The target is a 2OG-Fe dioxygenase family protein from the PVC group.

Target sequence: MMQTDTKSGVFRVLAGANLTGKYGYLVKMTHDTGVPEVVLPSAIADLAVYLVDDENIDGGLVSVEPLPGDRNVRVCLKGTCNPGDVLVLADPDTAADAGKVRALPAAAGTYRGLAVAEEKGVDGQFVLCRPYAIGNIVVNG

Starting minibinder sequence: MSPAQQLYLEMQQEHQRMFQNFQDFMRQNGIDPDEDDGEDGGEDSRERRLYREMYRDISDAFQHHLKHLYRLIFQ

Computed backbone of the complex, before any changes:
Amino acid sequence: MMQTDTKSGVFRVLAGANLTGKYGYLVKMTHDTGVPEVVLPSAIADLAVYLVDDENIDGGLVSVEPLPGDRNVRVCLKGTCNPGDVLVLADPDTAADAGKVRALPAAAGTYRGLAVAEEKGVDGQFVLCRPYAIGNIVVNG
Amino acid sequence: MSPAQQLYLEMQQEHQRMFQNFQDFMRQNGIDPDEDDGEDGGEDSRERRLYREMYRDISDAFQHHLKHLYRLIFQ
Repeated sequence: MMQTDTKSGVFRVLAGANLTGKYGYLVKMTHDTGVPEVVLPSAIADLAVYLVDDENIDGGLVSVEPLPGDRNVRVCLKGTCNPGDVLVLADPDTAADAGKVRALPAAAGTYRGLAVAEEKGVDGQFVLCRPYAIGNIVVNG
Repeated sequence: MSPAQQLYLEMQQEHQRMFQNFQDFMRQNGIDPDEDDGEDGGEDSRERRLYREMYRDISDAFQHHLKHLYRLIFQ
């Protein structure tokens, strides 16, 4: 009767790359092959709004959750943050950081705001944050 | 249109493109995305059920996500 909550927001999808160890990282969806797959973001403006929930499902599948609008989540942090900081994607040009979040940098660029930090965080922490549809943020140099 | 509404529209358009591509893939491989899992193909039926399950999982999750995002925009 109330079992729909176990599938609320979470879905299984093919991993388009090796996601071993990427629990709590953000991925984007691709479908060029026709089959939907999730991959780590390759650009800071990517729509990486799916949170890896379980990377060890049979058949090359992973379990991901679209960032929820009504509750906090924990996402792997690059660098530090304070409560209230807008979080954006970490720089995916550093392979180990692809799919992490970071506080909005001061460097000029266009970033996608994904969440607001709910606690002070340190590098490597799965930091508590609230996802928001913040949109694109232009930082001027 | 607000930035939140703009993001919602972009996600909707991406989801629509994804579903079209997945439906086309499934049809090209003889898998009807709308058929019940009770259809017995005999061969490779596990793979066909997997794709149908994945399709339904994604569809349900996107509807759920979009409903919550819509509510946030209007609150």

All structures and binding effects here are model predictions, and experiments might show something different.

## Variant 1: Pro3

Phenylalanine in place of the binder's Pro3 performs about as well in silico as the parent, meaning the best design so far (here the starting one). Proline, early in the first helix, only grazes target Ile134, whereas phenylalanine rests against both Tyr132 and Ile134. The added contact brings no clear benefit, and proline stays.

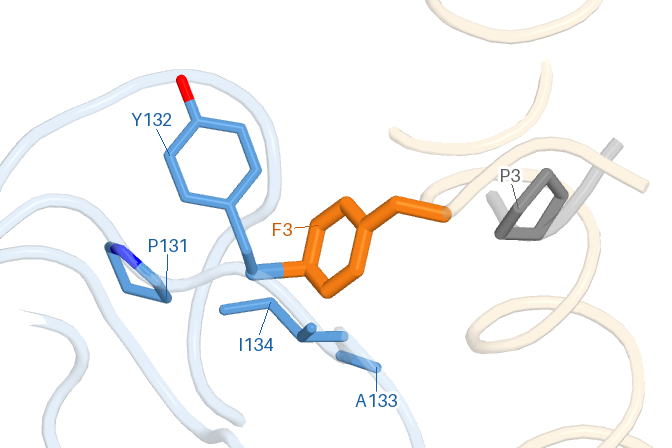
Phenylalanine (orange) in place of Pro3 (gray, from the old binder laid onto the new pose), with target Pro131, Tyr132, Ala133 and Ile134 in blue. Throughout, dashed lines are the polar contacts of just the one model drawn; the text counts only contacts that most of the models share.

## Variant 2: Ile58

With tyrosine in place of Ile58, the design underperforms the parent by a wide margin. Isoleucine, in the second helix, sits against target Phe11 and Pro36. The variant yields no reliable pose, so we can only infer that a large, rigid ring with a hydroxyl fits this nonpolar patch poorly.

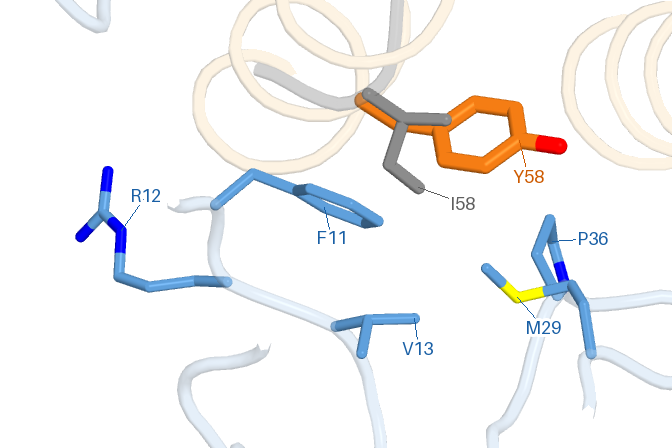
Tyrosine in place of Ile58, with target Phe11, Val13, Met29 and Pro36.

## Variant 3: Asp60

Glutamate in place of Asp60 leaves computed performance essentially unchanged and is not kept. Neither acid makes lasting contact with the target from this second-helix position, so the extra methylene probably has little to act on.

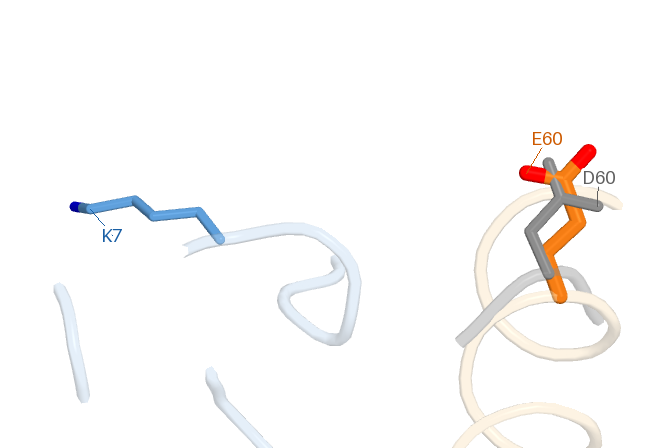
Glutamate in place of Asp60, with target Lys7.

## Variant 4: Met54

Phenylalanine in place of Met54 badly underperforms in silico. From the second helix, methionine reaches target Val13 and Pro36, but the ring keeps only Val13. Binder Asp57 also loses its salt bridge to target Arg12, and binder His68 its hydrogen bond to target Asp70. A rigid ring may shift the helix where a flexible chain can adapt.

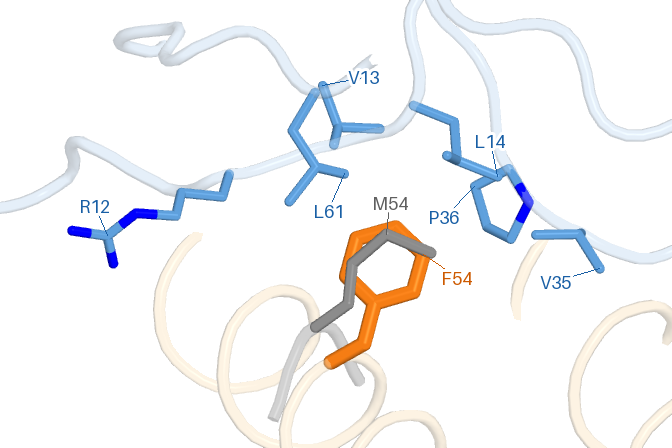
Phenylalanine in place of Met54, with target Val13, Leu14, Pro36 and Leu61.

## Variant 5: Ala61

The variant with tyrosine in place of the binder's Ala61 underperforms the parent. Alanine lies against target Gly9 and Phe11, and tyrosine keeps these while adding Pro66. Farther along the second helix, however, His64 parts from target Ser8, and His65 loses its hydrogen bond to the backbone of target Leu67. The bulky ring may crowd a spot where the helix runs close to the target.

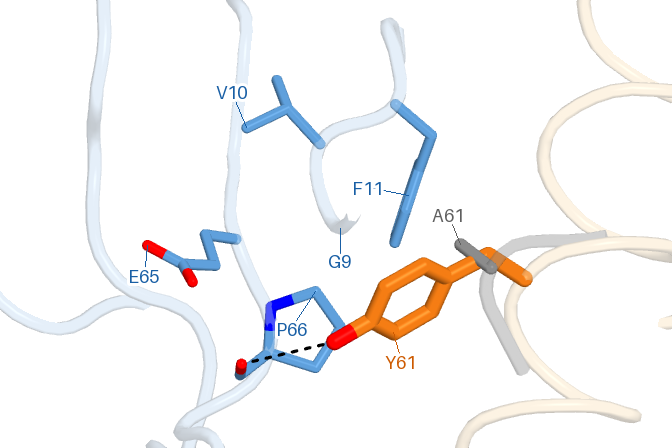
Tyrosine in place of Ala61, with target Gly9, Phe11 and Pro66.

## Variant 6: Leu7

Phenylalanine in place of Leu7 strongly outperforms the parent in silico. Leucine, in the first helix, meets only target Ala133, while the ring also reaches Leu47 and Val49. Nearby, binder Glu10 gains contact with target Leu47. Covering more of this hydrophobic patch plausibly explains the gain, which comes even though binder His65 loses its hydrogen bond to target Leu67. This variant becomes the parent.

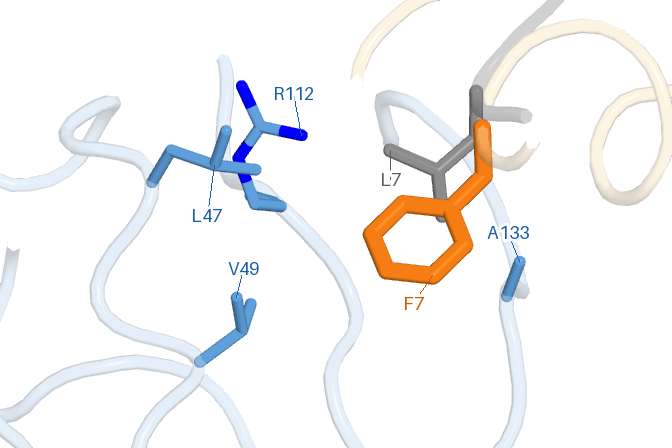
Phenylalanine in place of Leu7, with target Leu47, Val49, Arg112 and Ala133.

## Variant 7: His64

Glutamine in place of His64 comes out level with the new parent. Histidine leans on target Ser8 from the second helix, whereas glutamine merely brushes Gly9. The Ser8 contact seems to matter little, and histidine stays.

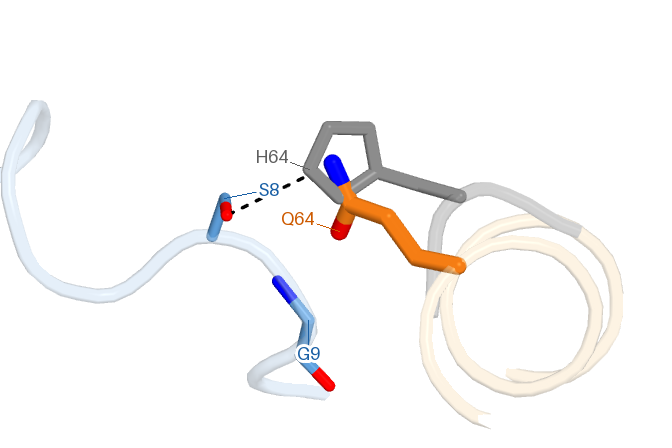
Glutamine in place of His64, with target Ser8 and Gly9.

## Variant 8: Met54

With arginine in place of Met54, the binder severely underperforms in silico. In this parent, methionine touches target Val13, Leu14 and Pro36, and arginine retains only Leu14. Binder Leu50 also comes away from target Leu61. A charged group is probably costly among these nonpolar residues. Together with the phenylalanine result, this suggests that the site needs both hydrophobicity and a suitable shape.

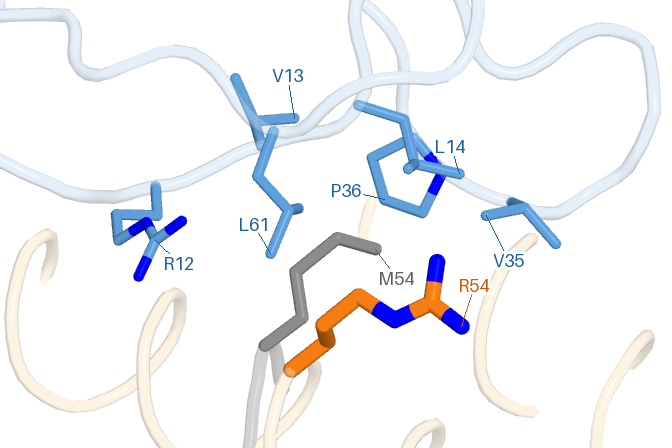
Arginine in place of Met54, with target Val13, Leu14, Pro36 and Leu61.

## Variant 9: His15

Tyrosine in place of His15 roughly matches the parent and is not adopted. The first-helix histidine hydrogen-bonds to target Tyr50, which the new tyrosine only skims. Elsewhere, binder His68 gains a hydrogen bond to the backbone of target Gly69. Either the changes offset each other or the original bond contributes little.

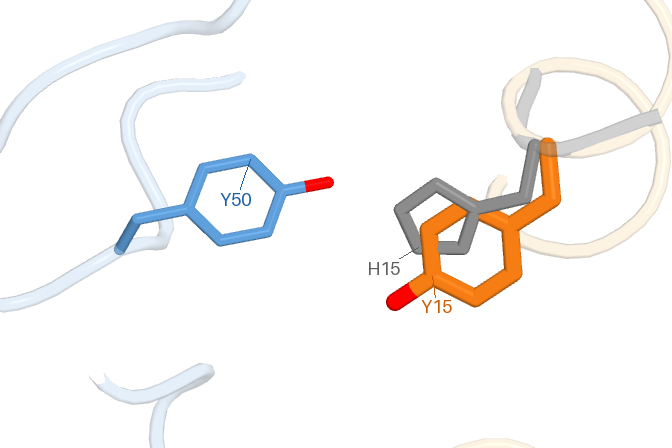
Tyrosine in place of His15, with target Tyr50.

## Variant 10: Glu10

Methionine in place of Glu10 underperforms in silico. Both side chains reach target Leu47 from the first helix, but only glutamate can form the salt bridge with target Arg112. Binder Glu14 also loses touch with Leu47. The missing charge pair is the likeliest cause.

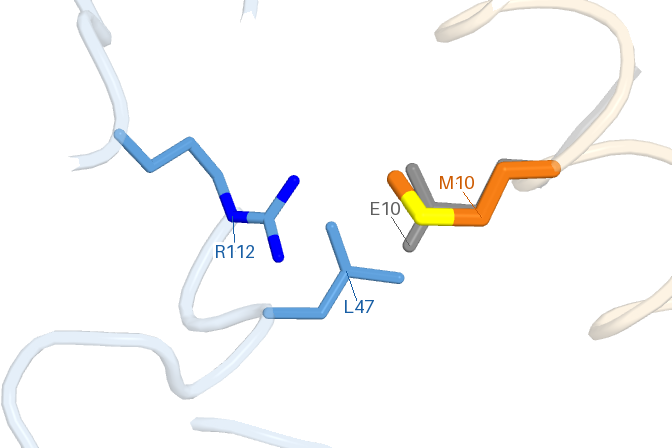
Methionine in place of Glu10, with target Leu47 and Arg112.

## Variant 11: Leu69

Putting valine in place of the binder's Leu69 gives a design that underperforms the parent. Neither residue steadily contacts the target, yet binder Met11, on the other helix, separates from target Leu47 and Val49. The effect may be indirect, since valine branches at its beta carbon and suits helices less well than leucine.

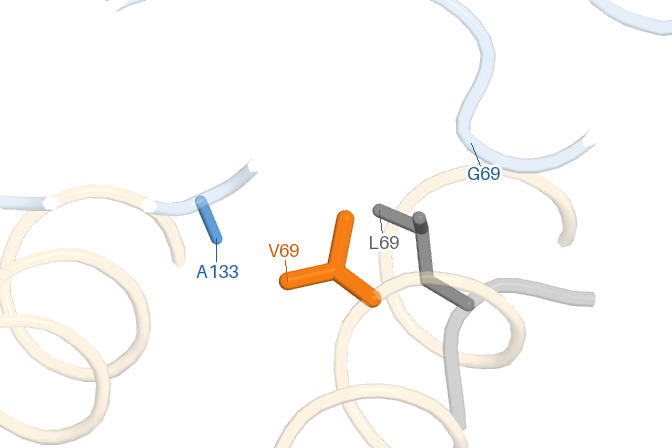
Valine in place of Leu69, with target Gly69 and Ala133.

## Variant 12: Leu69

Isoleucine in place of Leu69 also underperforms. It makes glancing contact with target Gly69, while binder Glu14 no longer rests against target His31. These contacts explain little. Isoleucine is beta-branched like valine, which suggests that leucine's shape helps support the binder's own fold.

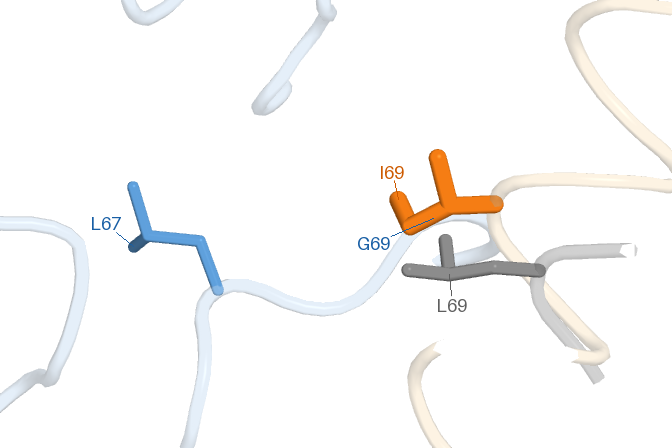
Isoleucine in place of Leu69, with target Leu67 and Gly69.

## Variant 13: Asp57

Glycine in place of Asp57 makes no appreciable difference in silico. The second-helix aspartate lies against target Phe11 and engages Arg12 through a salt bridge and a hydrogen bond to its backbone. Glycine keeps only a faint touch on Phe11. The contacts do not explain why so much can go at no evident cost. Aspartate stays.

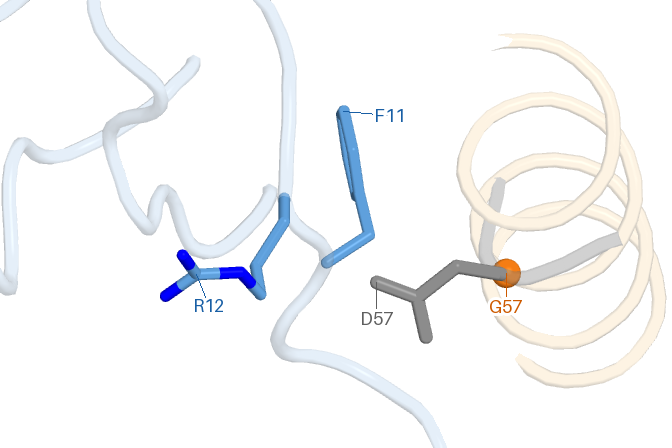
Glycine in place of Asp57, with target Phe11 and Arg12.

## Variant 14: His64

With arginine in place of His64, the design is on a par with the parent. Firm contact with target Ser8 gives way to light contact along Ser8, Gly9 and Val10. As with glutamine, the position appears tolerant of a polar replacement, and the parent stands.

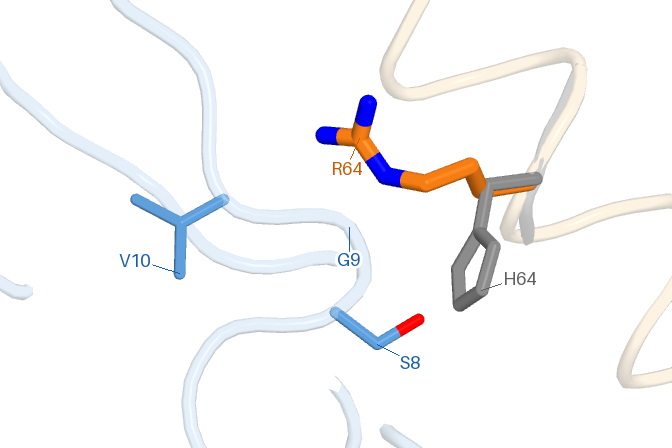
Arginine in place of His64, with target Ser8, Gly9 and Val10.

## Variant 15: Ile58

Methionine in place of Ile58 performs much like the parent and is not carried forward. It preserves isoleucine's contacts with target Phe11, Val13 and Pro36 and adds Met29, though binder Phe7 slips off target Leu47. The contrast with tyrosine suggests that this patch accepts a nonpolar chain more readily than a bulky ring with a polar tip.

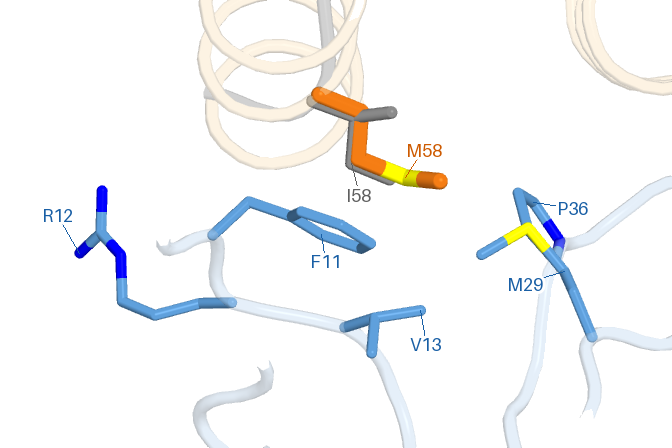
Methionine in place of Ile58, with target Phe11, Val13, Met29 and Pro36.

## Variant 16: Leu72

Glutamine in place of Leu72 outperforms the parent in silico. Leucine, near the end of the second helix, touches target Gly69. Glutamine instead lies against Tyr132 and Ala133 and hydrogen-bonds to the Ala133 backbone, which leucine's side chain cannot do.

Binder Pro3 and Phe7 gain contacts with target Gly135 and Arg112, respectively, while binder His15 and His68 lose their hydrogen bonds to target Tyr50 and Asp70. Anchoring the target loop beside Phe7 seems to outweigh those losses. This variant becomes the parent.

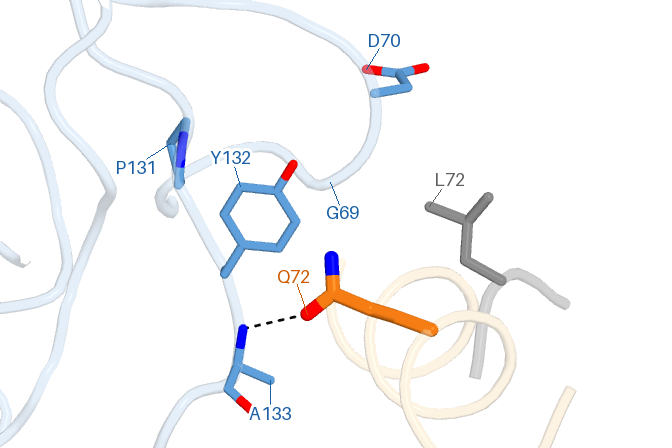
Glutamine in place of Leu72, with target Gly69, Asp70, Tyr132 and Ala133.

## Variant 17: Phe62

Computed performance holds steady with glutamine in place of Phe62. The second-helix ring nestles among target Phe11, Met29 and Tyr50, whereas glutamine hydrogen-bonds to Tyr50. The polar interaction may compensate for the lost nonpolar contact, and phenylalanine is retained.

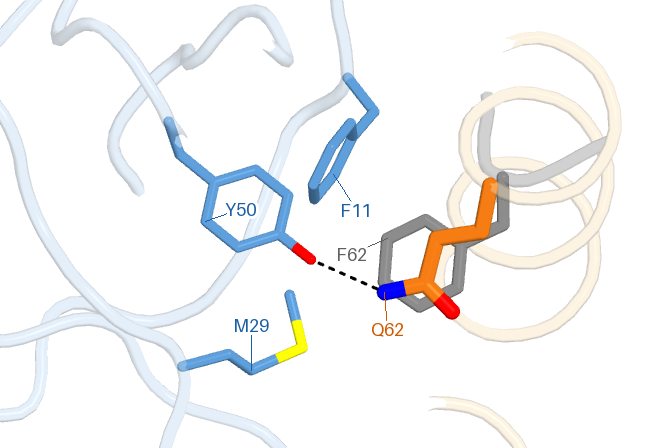
Glutamine in place of Phe62, with target Phe11, Met29 and Tyr50.

## Variant 18: Phe25

Tryptophan in place of Phe25 effectively ties with the parent and is not kept. From the first helix, either ring covers target Gly34 and Val35. The larger ring finds no new partner on this loop, which may be why it adds nothing.

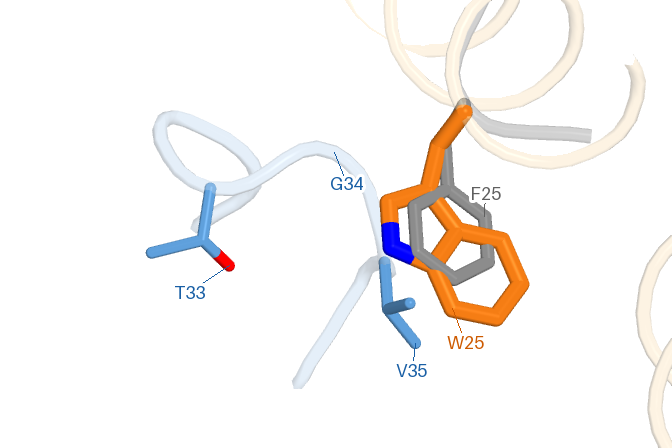
Tryptophan in place of Phe25, with target Thr33, Gly34 and Val35.

## The final design and what the target favors

The best design carries phenylalanine in place of Leu7 and glutamine in place of Leu72. It far outperforms the starting binder in silico, and its interface is predicted with confidence.

Final sequence: MSPAQQFYLEMQQEHQRMFQNFQDFMRQNGIDPDEDDGEDGGEDSRERRLYREMYRDISDAFQHHLKHLYRQIFQ

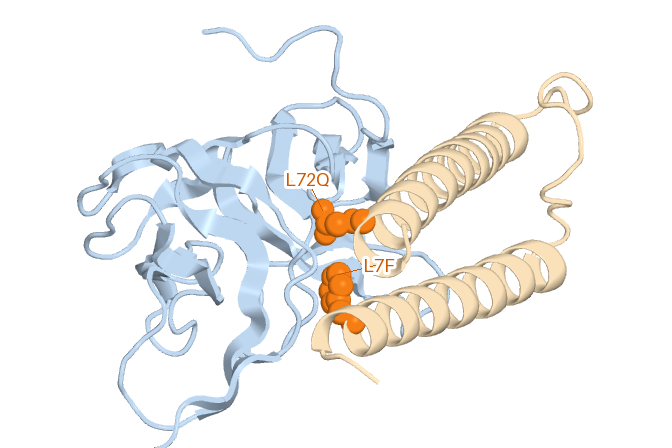
The final complex, with the target in pale blue, the binder in pale orange and the mutated side chains, Phe7 and Gln72, as orange spheres.

The predictions favor a binder that covers two hydrophobic areas. At target Leu47, Val49 and Ala133, they favor an aromatic ring at binder position 7, alongside Met11. Around that ring they favor specific polar partners: an acid at position 10 for target Arg112, and a glutamine amide at 72 for the backbone of target Ala133.

At target Phe11, Val13, Leu14 and Pro36, shape appears to matter as much as hydrophobicity. The favored binder residues are methionine at 54, isoleucine or methionine at 58 and a small alanine at 61. Binder position 25 accepts either phenylalanine or tryptophan, and positions 3, 15, 57, 60, 62 and 64 tolerate the replacements tried.

The predictions argue against phenylalanine or arginine at binder position 54, tyrosine at 58 or 61, and removing the charge at 10. They also disfavor beta-branched residues at 69, even though the leucine there makes no lasting contact with the target.